The target is S-adenosylmethionine decarboxylase proenzyme from Bacillaceae.

Target sequence: MIIQGKHIIIDAFECDALHLNNITYLEALCNKAAMDAGMEVLNSYFYPFQPQGLTGFLLLSTSHLSIHTWPEERYASLDFYTCGDQDLTAQVDFLIRGLSTKKAMVYSMERGVSQPQLVKFNEMTAFDHLKEKTSQELDS

Starting nanobody, numbered sequentially: QLQLVESGGGLVQAGGSLRLSCTASGSVDFVGWFRQGPGKEREFVAVIILNADFIYYVDSVKGRFTISRDNAKNTLYLQMNSLKSEDTAVYYCAAKGPGGEGPWYWGKGTRVTVSS

The two are predicted to dock like this:
Amino acid sequence: MIIQGKHIIIDAFECDALHLNNITYLEALCNKAAMDAGMEVLNSYFYPFQPQGLTGFLLLSTSHLSIHTWPEERYASLDFYTCGDQDLTAQVDFLIRGLSTKKAMVYSMERGVSQPQLVKFNEMTAFDHLKEKTSQELDS
Amino acid sequence: QLQLVESGGGLVQAGGSLRLSCTASGSVDFVGWFRQGPGKEREFVAVIILNADFIYYVDSVKGRFTISRDNAKNTLYLQMNSLKSEDTAVYYCAAKGPGGEGPWYWGKGTRVTVSS
Repeated sequence: MIIQGKHIIIDAFECDALHLNNITYLEALCNKAAMDAGMEVLNSYFYPFQPQGLTGFLLLSTSHLSIHTWPEERYASLDFYTCGDQDLTAQVDFLIRGLSTKKAMVYSMERGVSQPQLVKFNEMTAFDHLKEKTSQELDS
Repeated sequence: QLQLVESGGGLVQAGGSLRLSCTASGSVDFVGWFRQGPGKEREFVAVIILNADFIYYVDSVKGRFTISRDNAKNTLYLQMNSLKSEDTAVYYCAAKGPGGEGPWYWGKGTRVTVSS
């Protein structure tokens, strides 16, 4: 059997700057994503920068989740690696929503395969997300 | 526009309890509580992401404050127990519309005073 993993890379644009500079919020958000994915959080560390922004990571059993934020640019960069065939779509959606992201670029690749596949690319937008949830609630 | 109506503030002795309410006029995705103490900037207290089974509390209130919701009334509650003088603040209900994008909509605030 070939051991396979999945590496998810997220560029989150036009996020809520208050979320991006709130270390305890981001730690809670990332922990929930990992735990809902069925992963054990072995350790974590979040380092705040001056005047703002942070870098954080979660050490997971056979995995990791990392985040870097630039509140002044309303931008966050996330990496989410997992082993096996787990579908992380719900966790990616949760992270993007928890950052109040307007637009995200989500890349995925398989790891540990003898015939590597091309990186898959998905664009997620809050506009499409809003239309699916609240198409009748447009304010003018 | 989304409108939020808070109630439940008041004067309480240290160690006491209060329950704040916030009723929204429309659909929301993020709903939470902020507070502003005397001479301080407004800070997060607690927030719920309604479609994600996620509730966040700032460390200073964990174990003492609890968010709950009455879906039929479109109302969010903040149960505040074991109140301390440091909890004295104007408490604001805040929400974002569906998808979490866009501005925070704010209530007018309700004052909580904790006397020692």

All structures and binding effects described here are computed predictions rather than measurements.

## Step 1: Moving negative charge

Problem: Binder D29 forms a salt bridge with target R97, while binder P98 and G99 graze target L130. What does D29Y+P98E+G99D do?

Solution: It is predicted to weaken binding, so the starting design remains the reference, the best design so far. The variant has no reliable pose, leaving no contacts to explain the loss.

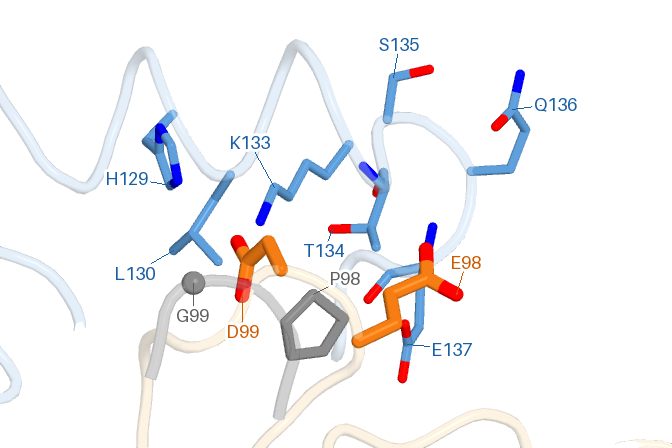
G99D and P98E overlaid on the earlier pose near target L130 and K133, with old side chains gray, new ones orange and target residues blue. Each close-up shows one of several predicted models, with close polar atoms joined by dashes; the text follows the consensus of the predictions, so the two can differ.

## Step 2: Tyrosine, serine and glutamate

Problem: Binder N51 brushes target R97, the salt-bridge partner of binder D29, and binder P98 skims target L130. How does D29Y+N51S+P98E fare?

Solution: These changes are predicted to strengthen binding and become the reference. Y29 rests against target R97, while S51 and E98 make no lasting contact. Comparison with step 1 suggests that G99D hurts, N51S helps, or both.

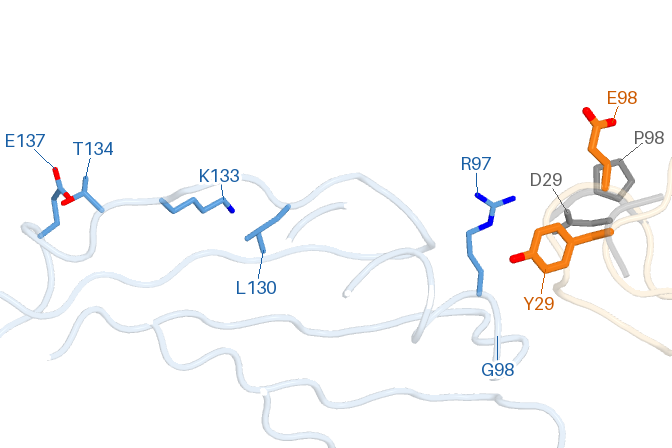
D29Y and P98E near target R97, G98 and L130.

## Step 3: Three nonpolar replacements

Problem: Binder I49 lightly touches target Y25, L29, F94 and G98. Binder A52 meets target F94, and binder E101 meets target K102 and F127. What follows from I49V+A52I+E101P?

Solution: Binding is predicted to strengthen, and all three carry forward. In a shifted pose, I52 reaches target F94 and R97, P101 meets target E14, R74 and K102, and V49 stays marginal. Binder Y29 trades packing against target R97 for a hydrogen bond to its backbone. Isoleucine may cover the surface better than alanine, though its contribution is not isolated.

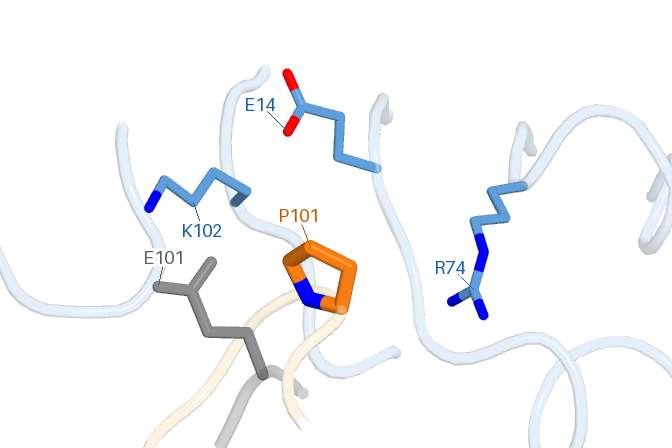
E101P near target E14, R74 and K102, with the old binder overlaid on the new pose.

## Step 4: Hydroxyls and an arginine

Problem: Binder F30 contacts target H19, G98 and S100. Binder Y56 hydrogen-bonds to target T24 and lies against T24, Y25 and A28, while binder G99 grazes target S100, A126 and F127. Does F30Y+Y56F+G99R help?

Solution: The trio is predicted to weaken binding greatly and is dropped. No dependable pose emerges. Losing the Y56 hydroxyl could matter, as could added bulk at the other positions.

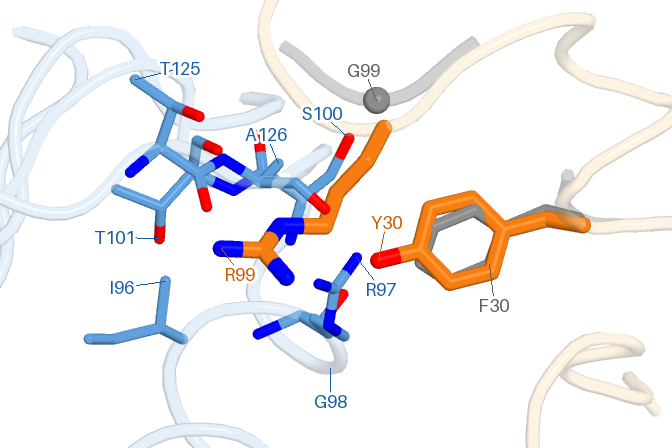
F30Y and G99R overlaid on the earlier pose near target R97, S100 and A126.

## Step 5: Two acids and an alanine

Problem: Binder F54 nestles among target Y25, A28, L29, K32 and F94. Binder S51 brushes target R97, and the backbone of binder G100 hydrogen-bonds to target S100. What about S51A+F54D+G100E?

Solution: Predicted binding weakens sharply, and the reference stands. The pose is uncertain, but placing aspartate in a largely hydrophobic patch is a plausible cost, since a buried charge must shed its water.

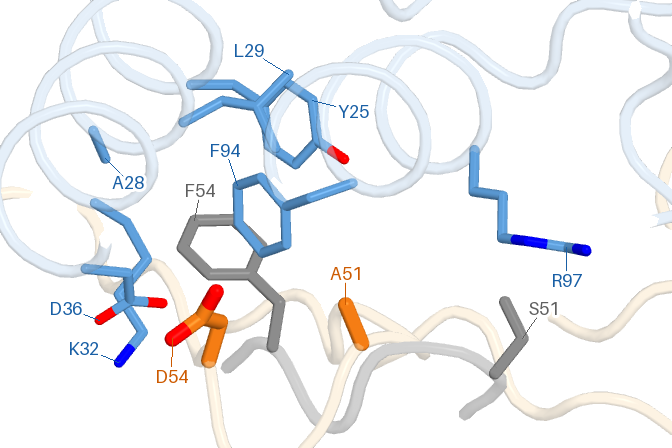
F54D and S51A overlaid on the earlier pose near target Y25, F94 and R97.

## Step 6: From ring to branch

Problem: Binder F54 lies against helical target residues, including Y25, L29 and F94. What happens with F54I alone, which keeps it hydrophobic?

Solution: This is predicted to weaken binding greatly and is discarded. There is no trustworthy pose, but hydrophobicity alone appears insufficient. The patch probably suits phenylalanine's reach and flat face.

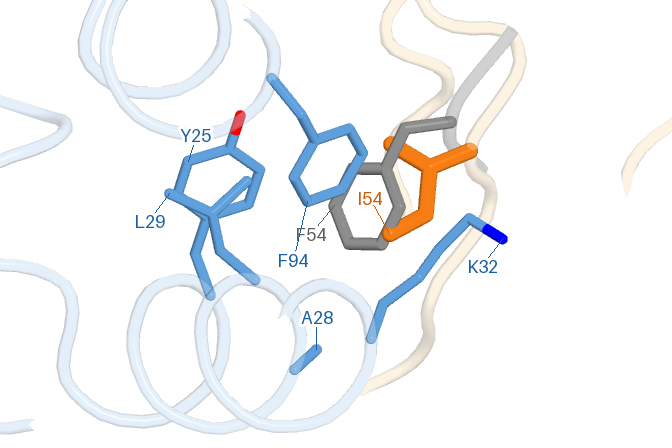
F54I among target Y25, A28, L29, K32 and F94.

## Step 7: Three polar replacements

Problem: Binder Y29 hydrogen-bonds to target R97, and binder G100 to target S100. Binder F30 contacts target H19, G98 and S100. How does Y29H+F30S+G100D compare?

Solution: It is predicted to weaken binding, so the reference holds. The pose moves, those hydrogen bonds vanish, and all three new residues make only glancing contact. Packing gained elsewhere, against target L130 and L138, apparently fails to compensate.

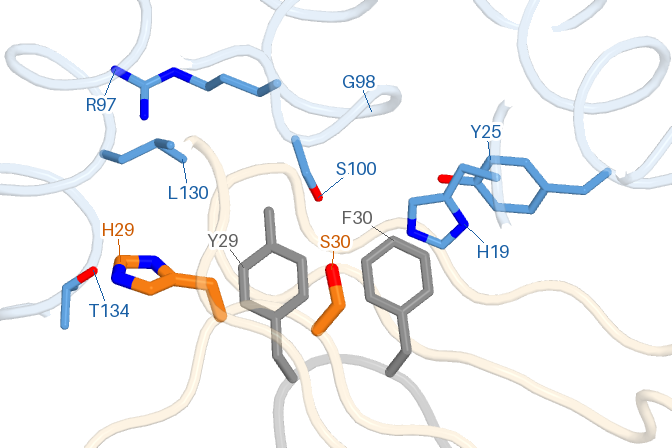
Y29H and F30S near target H19, R97 and L130.

## Step 8: Asparagine, leucine and arginine

Problem: Binder F30 rests on target H19, G98 and S100, binder V49 skims target Y25 and R97, and binder P101 meets target E14, R74 and K102. What does F30N+V49L+P101R bring?

Solution: Binding is predicted to weaken substantially, and none is kept. In a shifted pose, N30 hydrogen-bonds to target S100, L49 contacts target Y25 and G98, and R101 meets target T101. Lost hydrogen bonds to the target backbone at R97 and S100 may contribute to the decline.

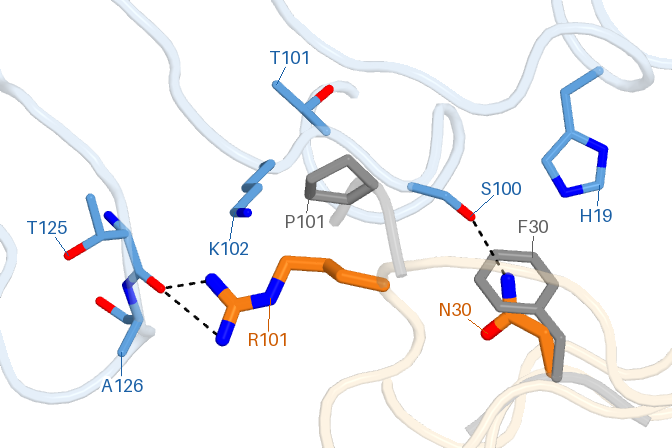
P101R and F30N near target H19, S100 and T101, with the old binder overlaid on the new pose.

## Step 9: Acids near an arginine

Problem: Binder V49 and S51 both graze target R97, while binder G100 hydrogen-bonds to target S100. Does V49D+S51D+G100N pay off?

Solution: The set is predicted to weaken binding and is dropped. D51 forms a salt bridge with target R97 and N100 meets target L130, but binder Y29 loses its bond to the target backbone. That loss, or a charge near target Y25, may outweigh the new ion pair.

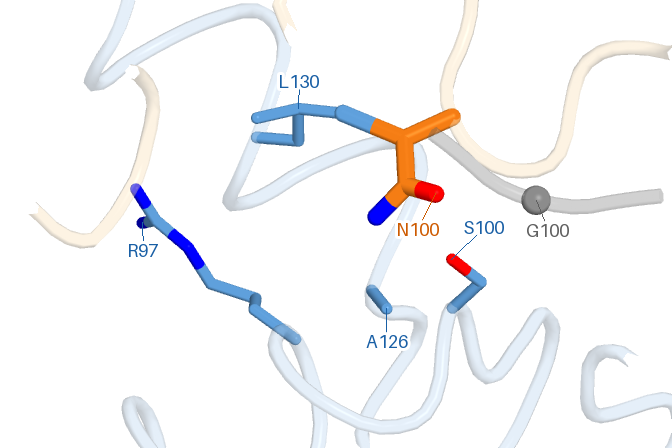
G100N near target S100 and L130, with the old binder overlaid on the new pose.

## Step 10: Isoleucine and two methionines

Problem: Binder F54 and Y56 share target Y25 and A28, and binder G99 brushes target S100, A126 and F127. What comes of F54I+Y56M+G99M?

Solution: Predicted binding weakens greatly, leaving the reference in place. No convincing pose appears. F54I is already costly alone, so this says little about either methionine.

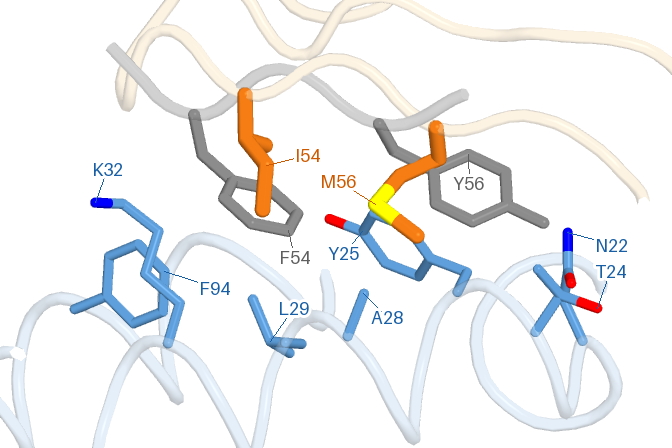
F54I and Y56M near target T24, Y25 and F94.

## Step 11: Exchanging large side chains

Problem: Binder W104 hydrogen-bonds to target D16 and covers D16, L18 and H19. Binder Y56 hydrogen-bonds to target T24, and binder E98 contacts target F127. How does Y56I+E98M+W104R do?

Solution: It is predicted to weaken binding severely and is set aside. The pose is unresolved. Removing two aromatics that both pack and hydrogen-bond is a likely cause, even though arginine could in principle pair with target D16.

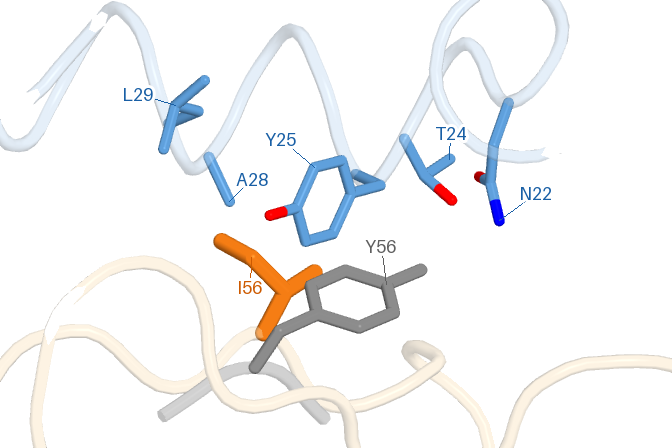
Y56I overlaid on the earlier pose near target N22, T24 and Y25.

## Step 12: A smaller residue at 30

Problem: Binder F30 lies against target H19, G98 and S100. What does F30T do alone?

Solution: It is predicted to strengthen binding and joins the reference. T30 merely grazes target H19, while binder Y29 gains packing against target S100 and binder Y56 loses it against target A28. Threonine may let its neighbor settle better, although the contacts do not fully explain the gain. The serine and asparagine tried earlier came with other changes, so neither is a clean comparison.

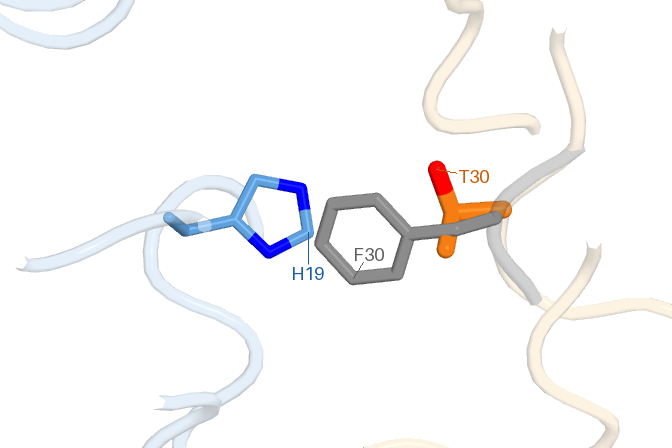
F30T beside target H19, with the old binder overlaid on the new pose.

## Step 13: A more acidic loop

Problem: Binder K96 forms a salt bridge with target D16, binder G100 hydrogen-bonds to target S100, and binder P103 has no consistent partner. What is the effect of K96T+G100D+P103E?

Solution: Together they are predicted to strengthen binding, giving a new reference. T96 only brushes target D16, and neither acid holds a contact. Binder Y29 gains target A126 and F127, while binder P101 trades target E14 and R74 for S100. This repacking may offset the lost polar bonds, which appear dispensable here.

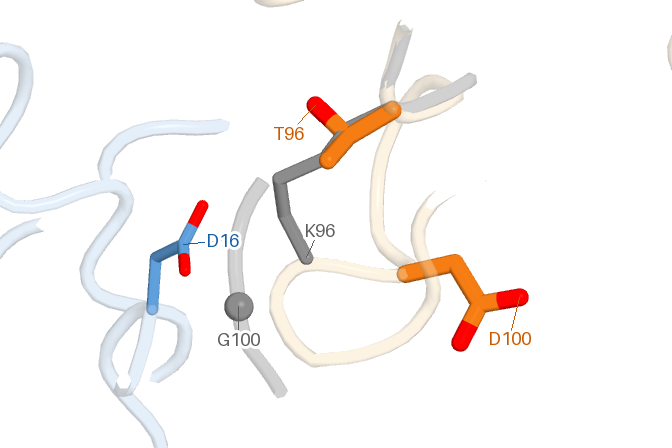
G100D and K96T with target D16, the old binder overlaid on the new pose.

## Step 14: Two reversions and a hydroxyl

Problem: Binder Y29 engages target R97, S100, A126 and F127, binder F54 occupies its helical patch, and binder E98 skims target F127 and H129. Where does Y29D+F54Y+E98P lead?

Solution: Binding is predicted to weaken sharply, so the reference stays. Without a reliable pose, both the lost ring at 29 and a possibly buried hydroxyl at 54 remain suspects.

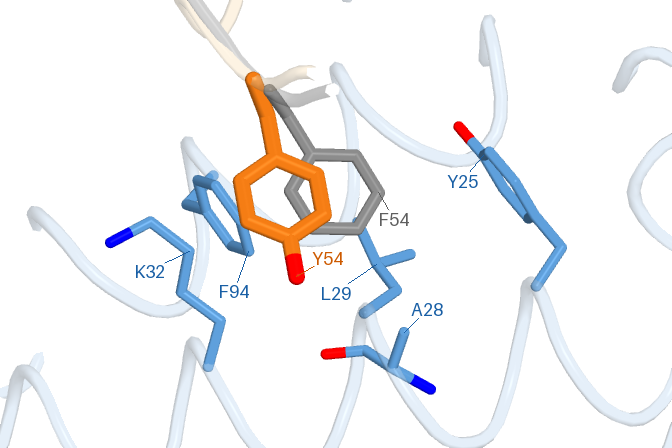
F54Y overlaid on the earlier pose near target Y25, K32 and F94.

## Step 15: Histidine, isoleucine and aspartate

Problem: Binder Y29 bonds to target R97 and leans on S100, A126 and F127. Binder S51 grazes target R97, and binder G99 grazes target K102, F127 and H129. Does Y29H+S51I+G99D help?

Solution: It is predicted to weaken binding and is not kept. In a shifted pose, H29 hydrogen-bonds to target S100 and the R97 backbone, and I51 contacts target F94, R97 and G98. Binder positions 29 and 101 both lose their packing against target F127, which may outweigh those additions.

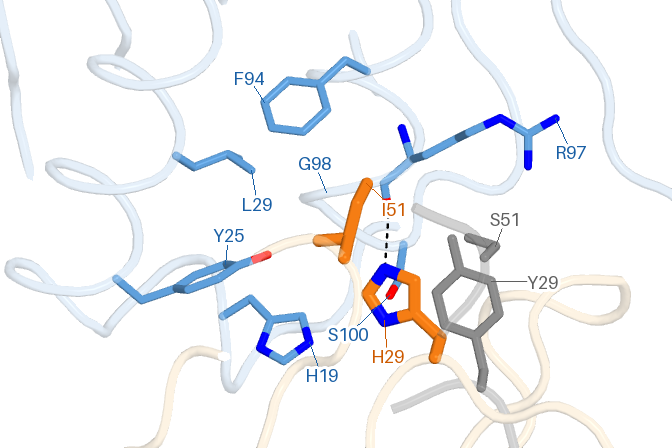
Y29H and S51I near target F94, R97 and S100.

## Step 16: Three aromatic replacements

Problem: Binder G99 brushes target F127, binder P101 contacts target S100 and F127, and binder W104 spans target D16, L18 and H19. What does G99F+P101F+W104Y yield?

Solution: Predicted binding weakens greatly, and the changes are dropped. F99 meets target F127, and F101 meets target S100, T101 and K102. Y104 keeps the hydrogen bond to target D16 but loses H19, which binder T30 picks up. These contacts do not readily explain so large a loss.

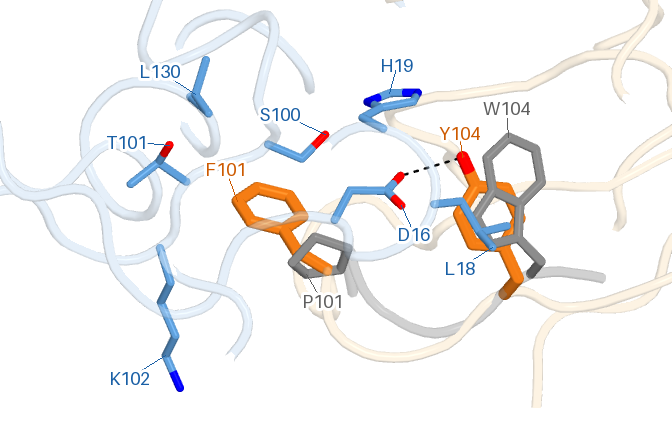
P101F and W104Y near target D16, H19 and K102.

## Step 17: Aspartate at 29

Problem: Binder Y29 hydrogen-bonds to the target R97 backbone and rests on S100, A126 and F127. What does Y29D, restoring the original acid, do alone?

Solution: It is predicted to weaken binding greatly, so tyrosine stays. D29 only skims target R97 and S100, without regaining its salt bridge. This isolates tyrosine's value in the current design, probably through its combined packing and hydrogen bonding.

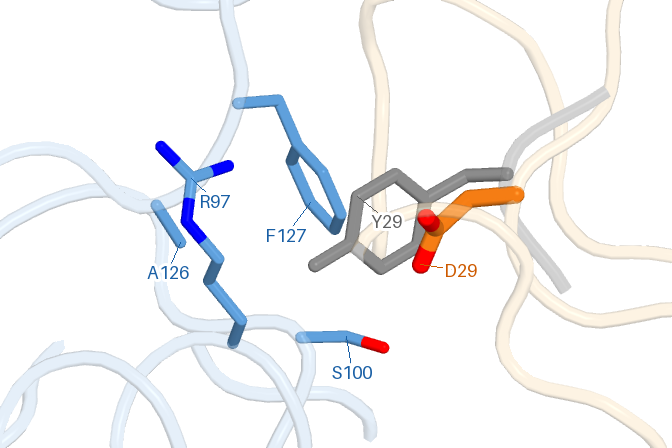
Y29D near target R97, S100, A126 and F127.

## What the predictions favor

The best design comes from step 13 and is predicted to bind far more strongly than the start, with a confidently modelled interface. It carries D29Y+F30T+I49V+N51S+A52I+K96T+P98E+G100D+E101P+P103E.

Final sequence: QLQLVESGGGLVQAGGSLRLSCTASGSVYTVGWFRQGPGKEREFVAVIVLSIDFIYYVDSVKGRFTISRDNAKNTLYLQMNSLKSEDTAVYYCAATGEGDPGEWYWGKGTRVTVSS

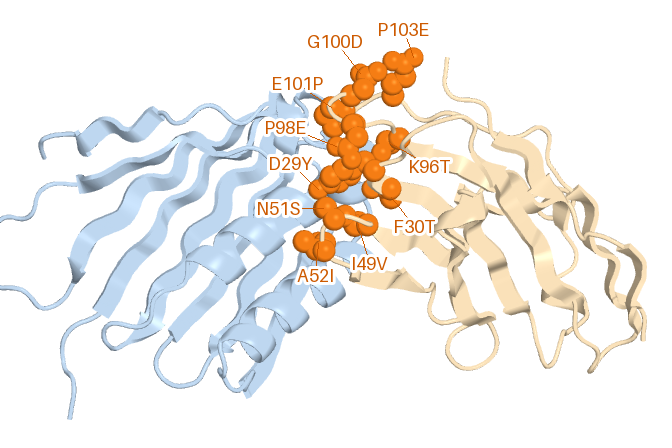
The final complex, with the target pale blue, the binder pale orange and side chains that differ from the start as orange spheres.

The predictions favor well-placed aromatics. Single changes support three binder choices: phenylalanine at 54 for the patch around target Y25, L29 and F94; tyrosine at 29 to reach the target R97 backbone and S100, A126 and F127; and threonine over phenylalanine at 30.

With less direct evidence, they favor rings that also hydrogen-bond: binder Y56 at target N22 and T24, and binder W104 at target D16. Nonpolar binder residues complete the interface, with F34 and F44 on target L18, I52 on target F94 and R97, and P101 on target S100 and F127.

The predictions argue against isoleucine at binder position 54 and aspartate at 29. Every replacement of binder Y56, G99 or W104 also fares poorly, though always alongside other changes. Overall, they favor preserving the aromatic contacts over adding salt bridges or bulk.